Mutating a minibinder against a bacterial nucleotidyltransferase domain

The starting design was a 94-residue minibinder, and its target was a bacterial polymerase beta nucleotidyltransferase domain-containing protein.

Target sequence: MKDLISFFRRRRKIAAVYLFGSTATGRDHRGSDLDLAIVSKKRLSESERLALETELSSLLQRDVDLIVFGQATPLLQHQILKYGRLICENDPEERIRQEVQARTEYLDTRYLFREIPG

Starting design: GAFEQEMEERRNRKAMRKAARKKLQEFLKGGSNEIVVNVPLPFTTPSGEIVTVPITTTLKVEDREAVRNNPAGALKLLLSGLEKAAKATREALA

Predicted complex (target, then binder):
């Protein structure tokens, strides 16, 4: 945990980090992936995402599934906000901005589904 | 839709990591000059059909000690190759 927090505190482009998935809810087993969502001030390329993911896996000696919060679907963003745990916060204003944007986009998506019942 | 594809991609990345780690470990025990990873992955087409495609990458190794001293670097190269192949496959099926 300390190594993970230290890793991200050095990266000013990362506004916040959420832990989510089975580890966040206490349902993980040994060998389960560590699910992390980063709130980034800038869009990350797939190469940049992979580089961070691989560095974290090496540091933690554990498989990591790294999600860029602002680039995820609204439903995944909603799950991260609802069930995830904030573990690092470098820039509260940016984190809050993206959280508000995600909550708004999720609500808009729900209204569209209700207007087109399947 | 977009969420289901996102979850499929996440599952595929997990399978690629597992396969790449396995082949890297086998390479470190043997005397081969290359690491070959071949992992069959499911892709859902726009029509909803699931097609299983073998995703392959090869890392040719000129210096075994370089890999032994930096296995994380080798893993990154393997995963980059697998992710490129998986992306190209999804684009071809779209």
């Amino acid at each position: 945990m300390k190594d993970l927090i230290s890793f991200f505190r050095r990266r000013r482009k990362i506004a916040a980090v959420y832990l989510f998935g089975s580890t966040a809810t206490g349902r993980d087993h040994r060998g389960s992936d560590l699910d992390l969502a980063i709130v980034s001030k800038k869009r990350l390329s797939e190469s940049e995402r992979l580089a961070l993911e691989t560095e974290l896996s090496s540091l933690l000696q554990r498989d990591v599934d790294l999600i860029v919060f602002g680039q995820a679907t609204p439903l995944l963003q909603h799950q991260i906000l609802k069930y995830g745990r904030l573990i690092c916060e470098n820039d509260p204003e940016e984190r809050i901005r993206q959280e508000v944007q995600a909550r708004t986009e999720y609500l808009d998506t729900r209204y569209l589904f209700r207007e087109i019942p399947g | 839709g977009a969420f289901e594809q996102e979850m499929e991609e996440r599952r595929n990345r997990k399978a690629m990591r597992k396969a790449a780690r396995k082949k890297l470990q086998e390479f470190l025990k043997g005397g081969s000059n290359e690491i070959v990873v071949n992992v069959p992955l499911p892709f859902t087409t726009p029509s909803g059909e699931i097609v299983t495609v073998p995703i392959t990458t090869t890392l040719k190794v000129e210096d075994r000690e370089a890999v032994r001293n930096n296995p994380a670097g080798a893993l990154k190269l393997l995963l980059s190759g697998l992710e490129k192949a998986a992306k190209a496959t999804r684009e071809a099926l779209a």

The binder met the target with two helices. Helix 1 ran from a hydrophobic patch around target L75 and L76 to an acidic stretch that included target D33, D35, D63 and D65. Helix 3 lay against the target helix bearing L50, A51 and T54. All structures and outcomes here were computed, so statements about binding are predictions without experimental affinity data behind them.

Each design was made from, and compared with, the current lead, initially the starting design. Mutated positions always belong to the binder.

1. Mutating F to L at position 3 gave a far inferior design by the score. In helix 1, F3 had rested against target L75, L76 and Q79, whereas the mutant could not be placed with confidence. Leucine is also hydrophobic, but probably covered this patch less fully than the broad ring.

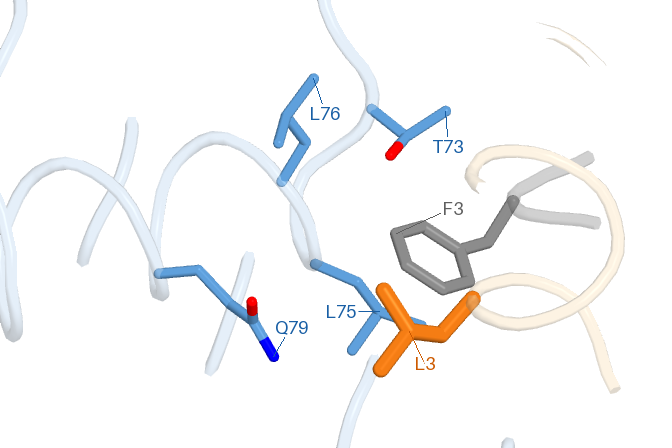
The close-up shows F to L at position 3 with target L75, L76 and Q79, the old side chain in gray, the new in orange and the target's residues in blue. Here and below, any dashes link polar atoms that lie close in one sampled model; a bond that most other predictions lack is treated as absent in the text.

2. With R to F at position 10, the score judged the design far inferior. R10, also in helix 1, had lain against target F20 and I67 while forming salt bridges with target D35 and D65. No reliable pose emerged, plausibly because phenylalanine could offer nonpolar contact but no charge for the aspartates.

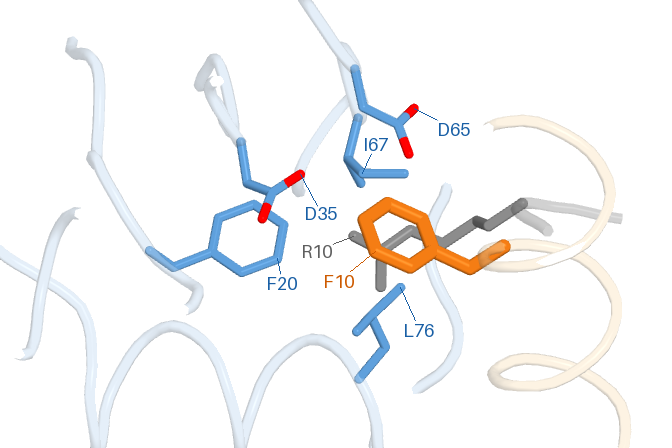
R to F at position 10 is shown with target F20, D35, D65 and I67.

3. The mutation K to F at position 14 was far inferior by the score. One turn further along the helix, K14 had touched target D33 and D65. The mutant's placement was uncertain. Although the lysine had made no salt bridge, its positive, flexible side chain probably suited these acids better than a nonpolar ring.

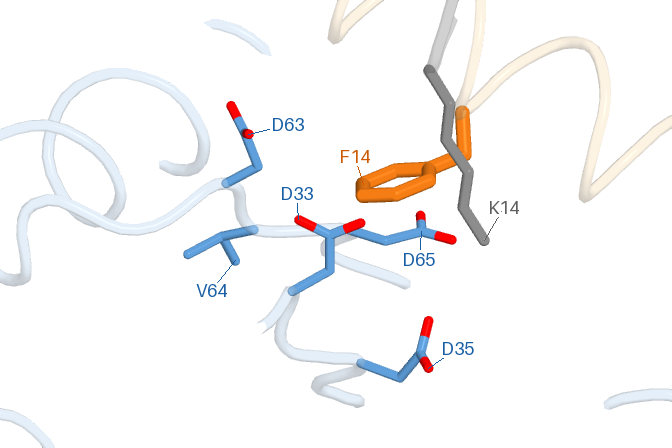
K to F at position 14 appears with target D33, D35 and D65.

4. Changing L to A at position 79 produced an inferior design by the score. This helix 3 residue touched target L50 both before and after, so the contacts alone did not explain the result. The smaller alanine may have buried less hydrophobic surface.

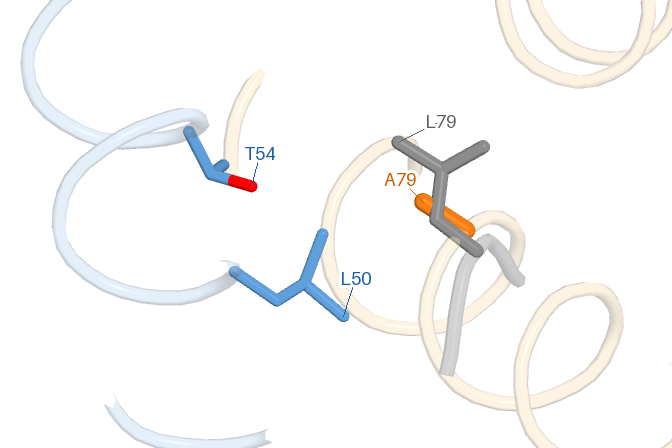
L to A at position 79 is drawn with target L50 and T54.

5. For M in place of F at position 3, the score was far inferior. The ring's fit against target L75, L76 and Q79 gave way to a complex with no dependable pose. Methionine is long and flexible, so its resemblance to leucine in outcome suggested that aromatic shape mattered.

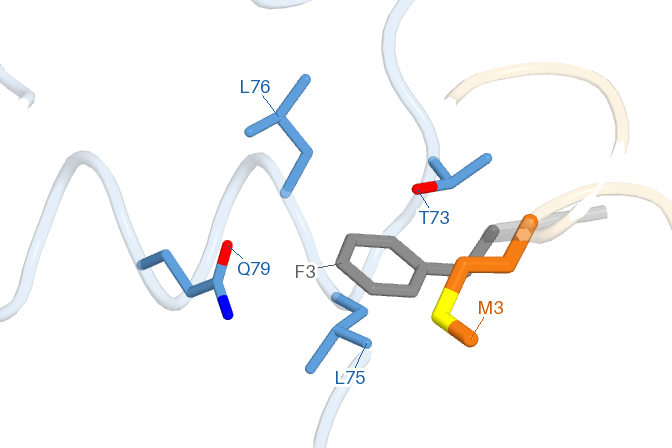
F to M at position 3 is shown with target L75, L76 and Q79.

6. Mutating K to L at position 14 left the design far inferior by the score. The lysine beside target D33 and D65 was gone, and the binder could not be confidently positioned. Leucine and phenylalanine both removed a positive charge and put a hydrophobic group near acids, and either effect could have been responsible.

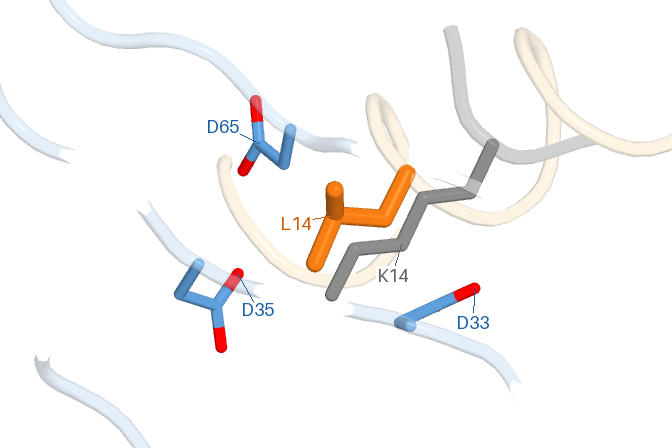
K to L at position 14 appears with target D33, D35 and D65.

7. The design with E to F at position 6 scored as far inferior. In helix 1, E6 had nestled against target A72, T73 and L76, hydrogen bonding to both the backbone and side chain of T73. No trustworthy pose remained. A phenyl ring cannot make those bonds, which likely helped locate the helix on this loop.

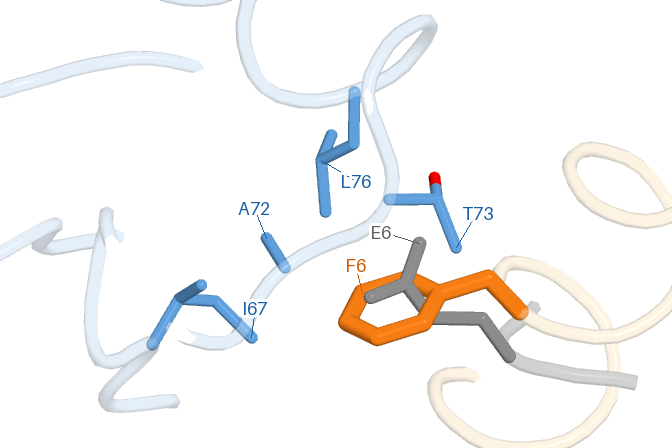
E to F at position 6 is drawn with target A72, T73 and L76.

8. Mutating E to A at position 83 was superior by the score, and this design became the current lead. In helix 3, E83 had touched target L50 and formed a salt bridge with target R49, but also sat near the like charges of target E46 and E53. Alanine made no lasting contact. Relief from repulsion apparently outweighed the lost bridge, a reminder to consider all of a charge's neighbors.

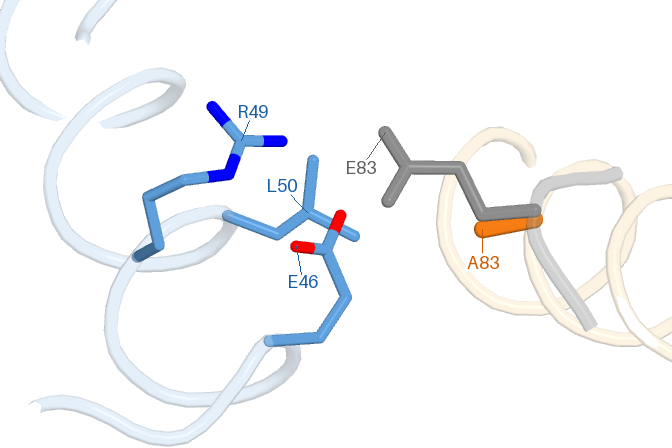
E to A at position 83 is shown with target E46, R49 and L50.

9. With R to M at position 13, the design was far inferior by the score. R13, in helix 1, had formed a salt bridge with target D65 and leaned on target R49 despite their shared positive charge. The mutant had no reliable placement. Here the bridge seemed to be worth more than the repulsion cost.

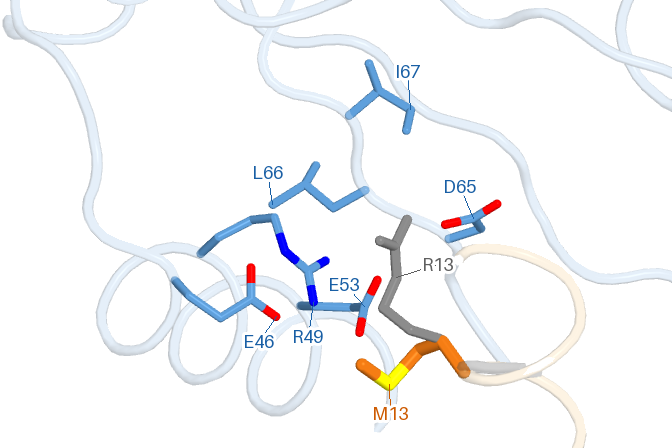
R to M at position 13, laid onto the earlier design's pose, appears with target R49, E53 and D65.

10. The score rated R to N at position 21 inferior. Further along helix 1, R21 had formed a salt bridge with target D63, which asparagine only grazed. Being shorter and neutral, it probably lacked both the reach and the charge to hold that aspartate.

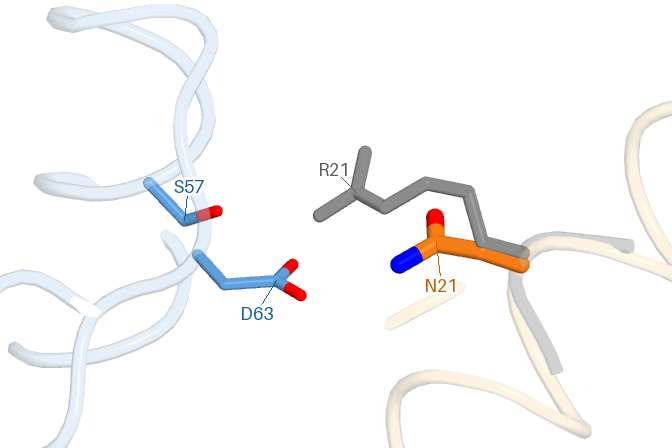
R to N at position 21 is drawn with target S57 and D63.

11. A mutation of R to Y at position 13 proved far inferior by the score. Arginine's contacts with target R49 and D65 were replaced by an uncertain pose. Tyrosine can donate a hydrogen bond, but that seemed no substitute for a positive charge facing the aspartate.

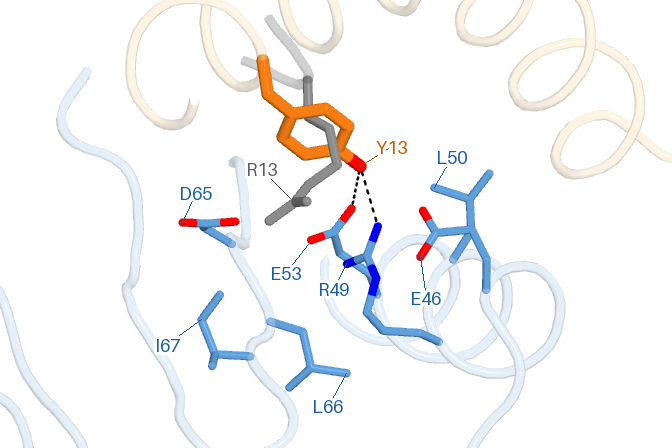
R to Y at position 13 is shown with target R49, E53 and D65.

12. Changing K to F at position 76 gave a superior design by the score, which took over as the current lead. In the preceding lead, this helix 3 lysine had touched only target A51. Phenylalanine reached target L50 as well, and the binder's L75 gained contact with target T54. The ring likely suited this largely nonpolar face better than a charged side chain.

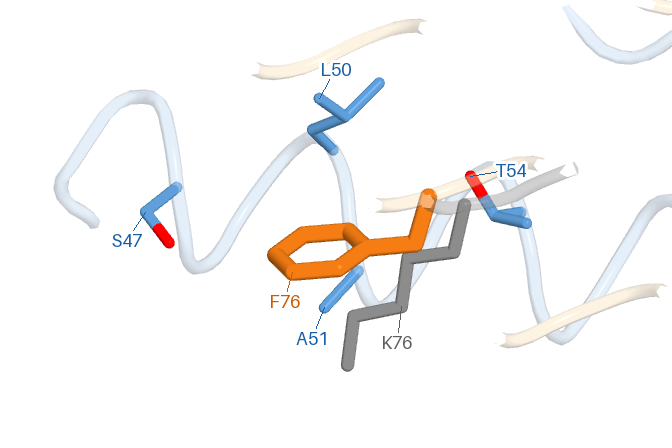
K to F at position 76 appears with target L50, A51 and T54.

13. By the score, L to R at position 75 was superior, and it joined the two earlier retained mutations in the current lead. The binder's L75, in helix 3, had rested on target T54, which arginine merely brushed. Direct contacts did not explain the gain, though longer-range attraction to the target's acidic surface was possible.

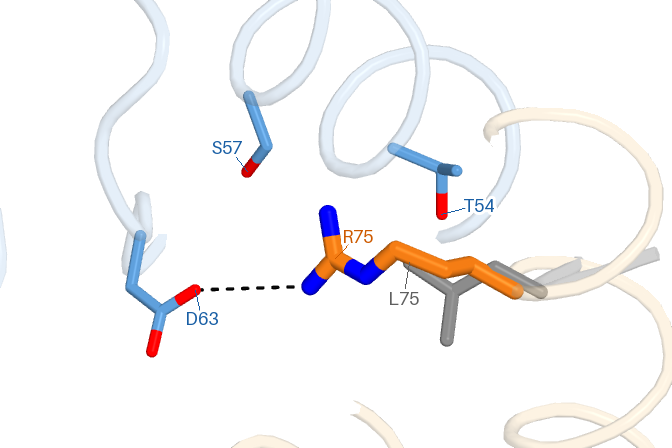
L to R at position 75 is drawn with target T54, S57 and D63.

14. Made in this newer lead, F to L at position 3 was inferior by the score. F3 had touched target L75 and L76, but leucine kept only L75, and the binder's E6 lost contact with target A72. A pose survived this time, and it supported the inference that the smaller side chain covered the patch incompletely.

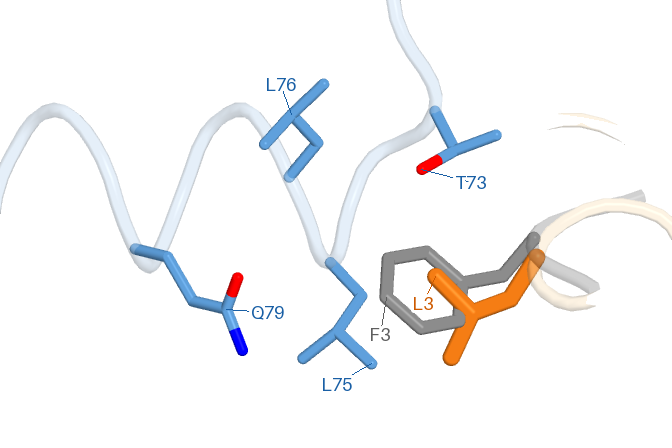
F to L at position 3 is shown with target T73, L75 and L76.

15. Mutating R to E at position 75 yielded an inferior score. Arginine's light touch on target T54 disappeared, glutamate found no stable partner, and the binder's R17 stopped resting against target D65. The result fitted a preference for positive charge near an acidic surface, although neither side chain formed a salt bridge.

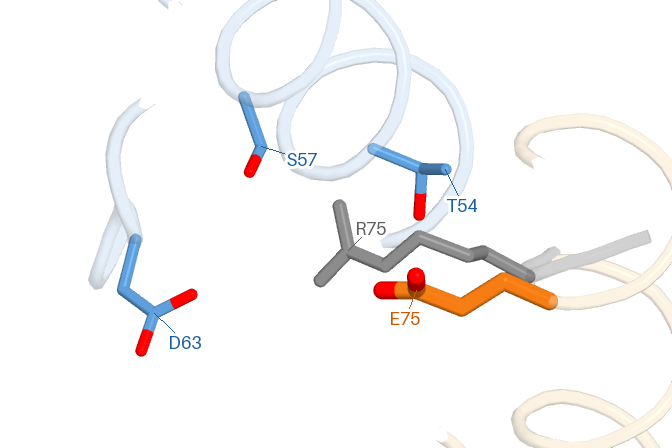
R to E at position 75 appears with target T54, S57 and D63.

16. The design carrying R to S at position 13 was inferior by the score. Serine kept neither the salt bridge with target D65 nor the contact with target R49. The binder's E6 also lost target A72, and its L79 lost target L50. As with methionine and tyrosine, the missing positive charge was a likely cause.

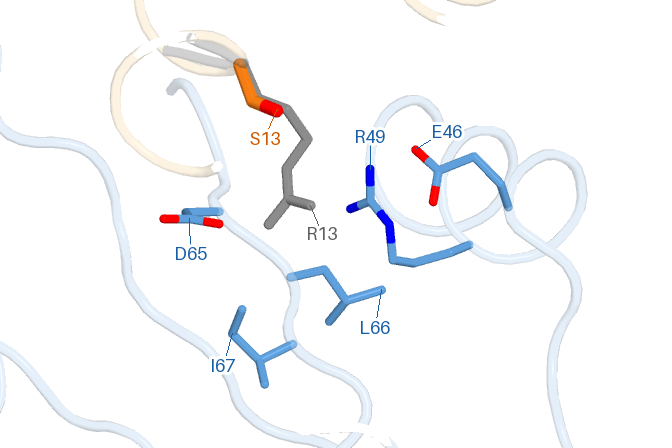
R to S at position 13 is drawn with target R49 and D65.

17. Replacing R with Y at position 10 was far inferior by the score. R10 had combined contact with target F20 and I67 with salt bridges to target D35 and D65, and the mutant could not be reliably placed. Like phenylalanine, tyrosine presumably left both acids without a countercharge, despite its hydroxyl.

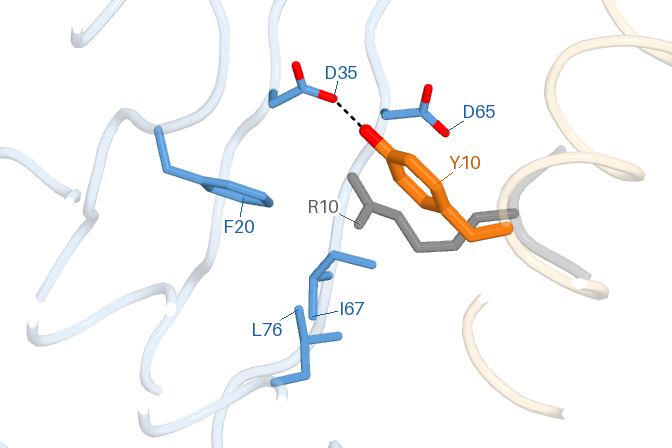
R to Y at position 10 is shown with target F20, D35, D65 and I67.

The best design overall was design 13, which combined E to A at position 83, K to F at position 76 and L to R at position 75. It was far superior to the starting design by the score, and its interface was predicted with confidence.

Final design: GAFEQEMEERRNRKAMRKAARKKLQEFLKGGSNEIVVNVPLPFTTPSGEIVTVPITTTLKVEDREAVRNNPAGARFLLLSGLAKAAKATREALA

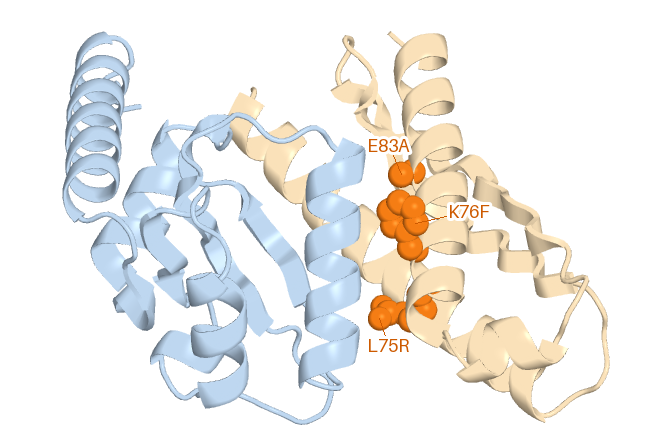
The whole final complex is shown with the target in pale blue, the binder in pale orange and the side chains that differ from the start as orange spheres.

For this target, the predictions favored a first helix with aromatic F3 on target L75 and L76, and E6 hydrogen bonded to target T73. They also favored long, positive side chains along the acidic stretch: R10 for target D35 and D65, R13 for target D65, and R21 for target D63. The binder's M7, on target L76, and R17, bridging target D33 and E53, were part of the interface but went untested. Lysine was preferred to hydrophobic residues at position 14, although it made no steady contact in the final model.

On helix 3, the predictions favored substantial hydrophobic side chains, with F76 against target L50, A51 and T54 and L79 against target L50. They also preferred arginine at position 75 and a small, neutral alanine at position 83. They argued against glutamate at either of those two positions, against giving up the ring at position 3 or the hydrogen bonds at position 6, and against neutralizing the charges that faced the target's aspartates.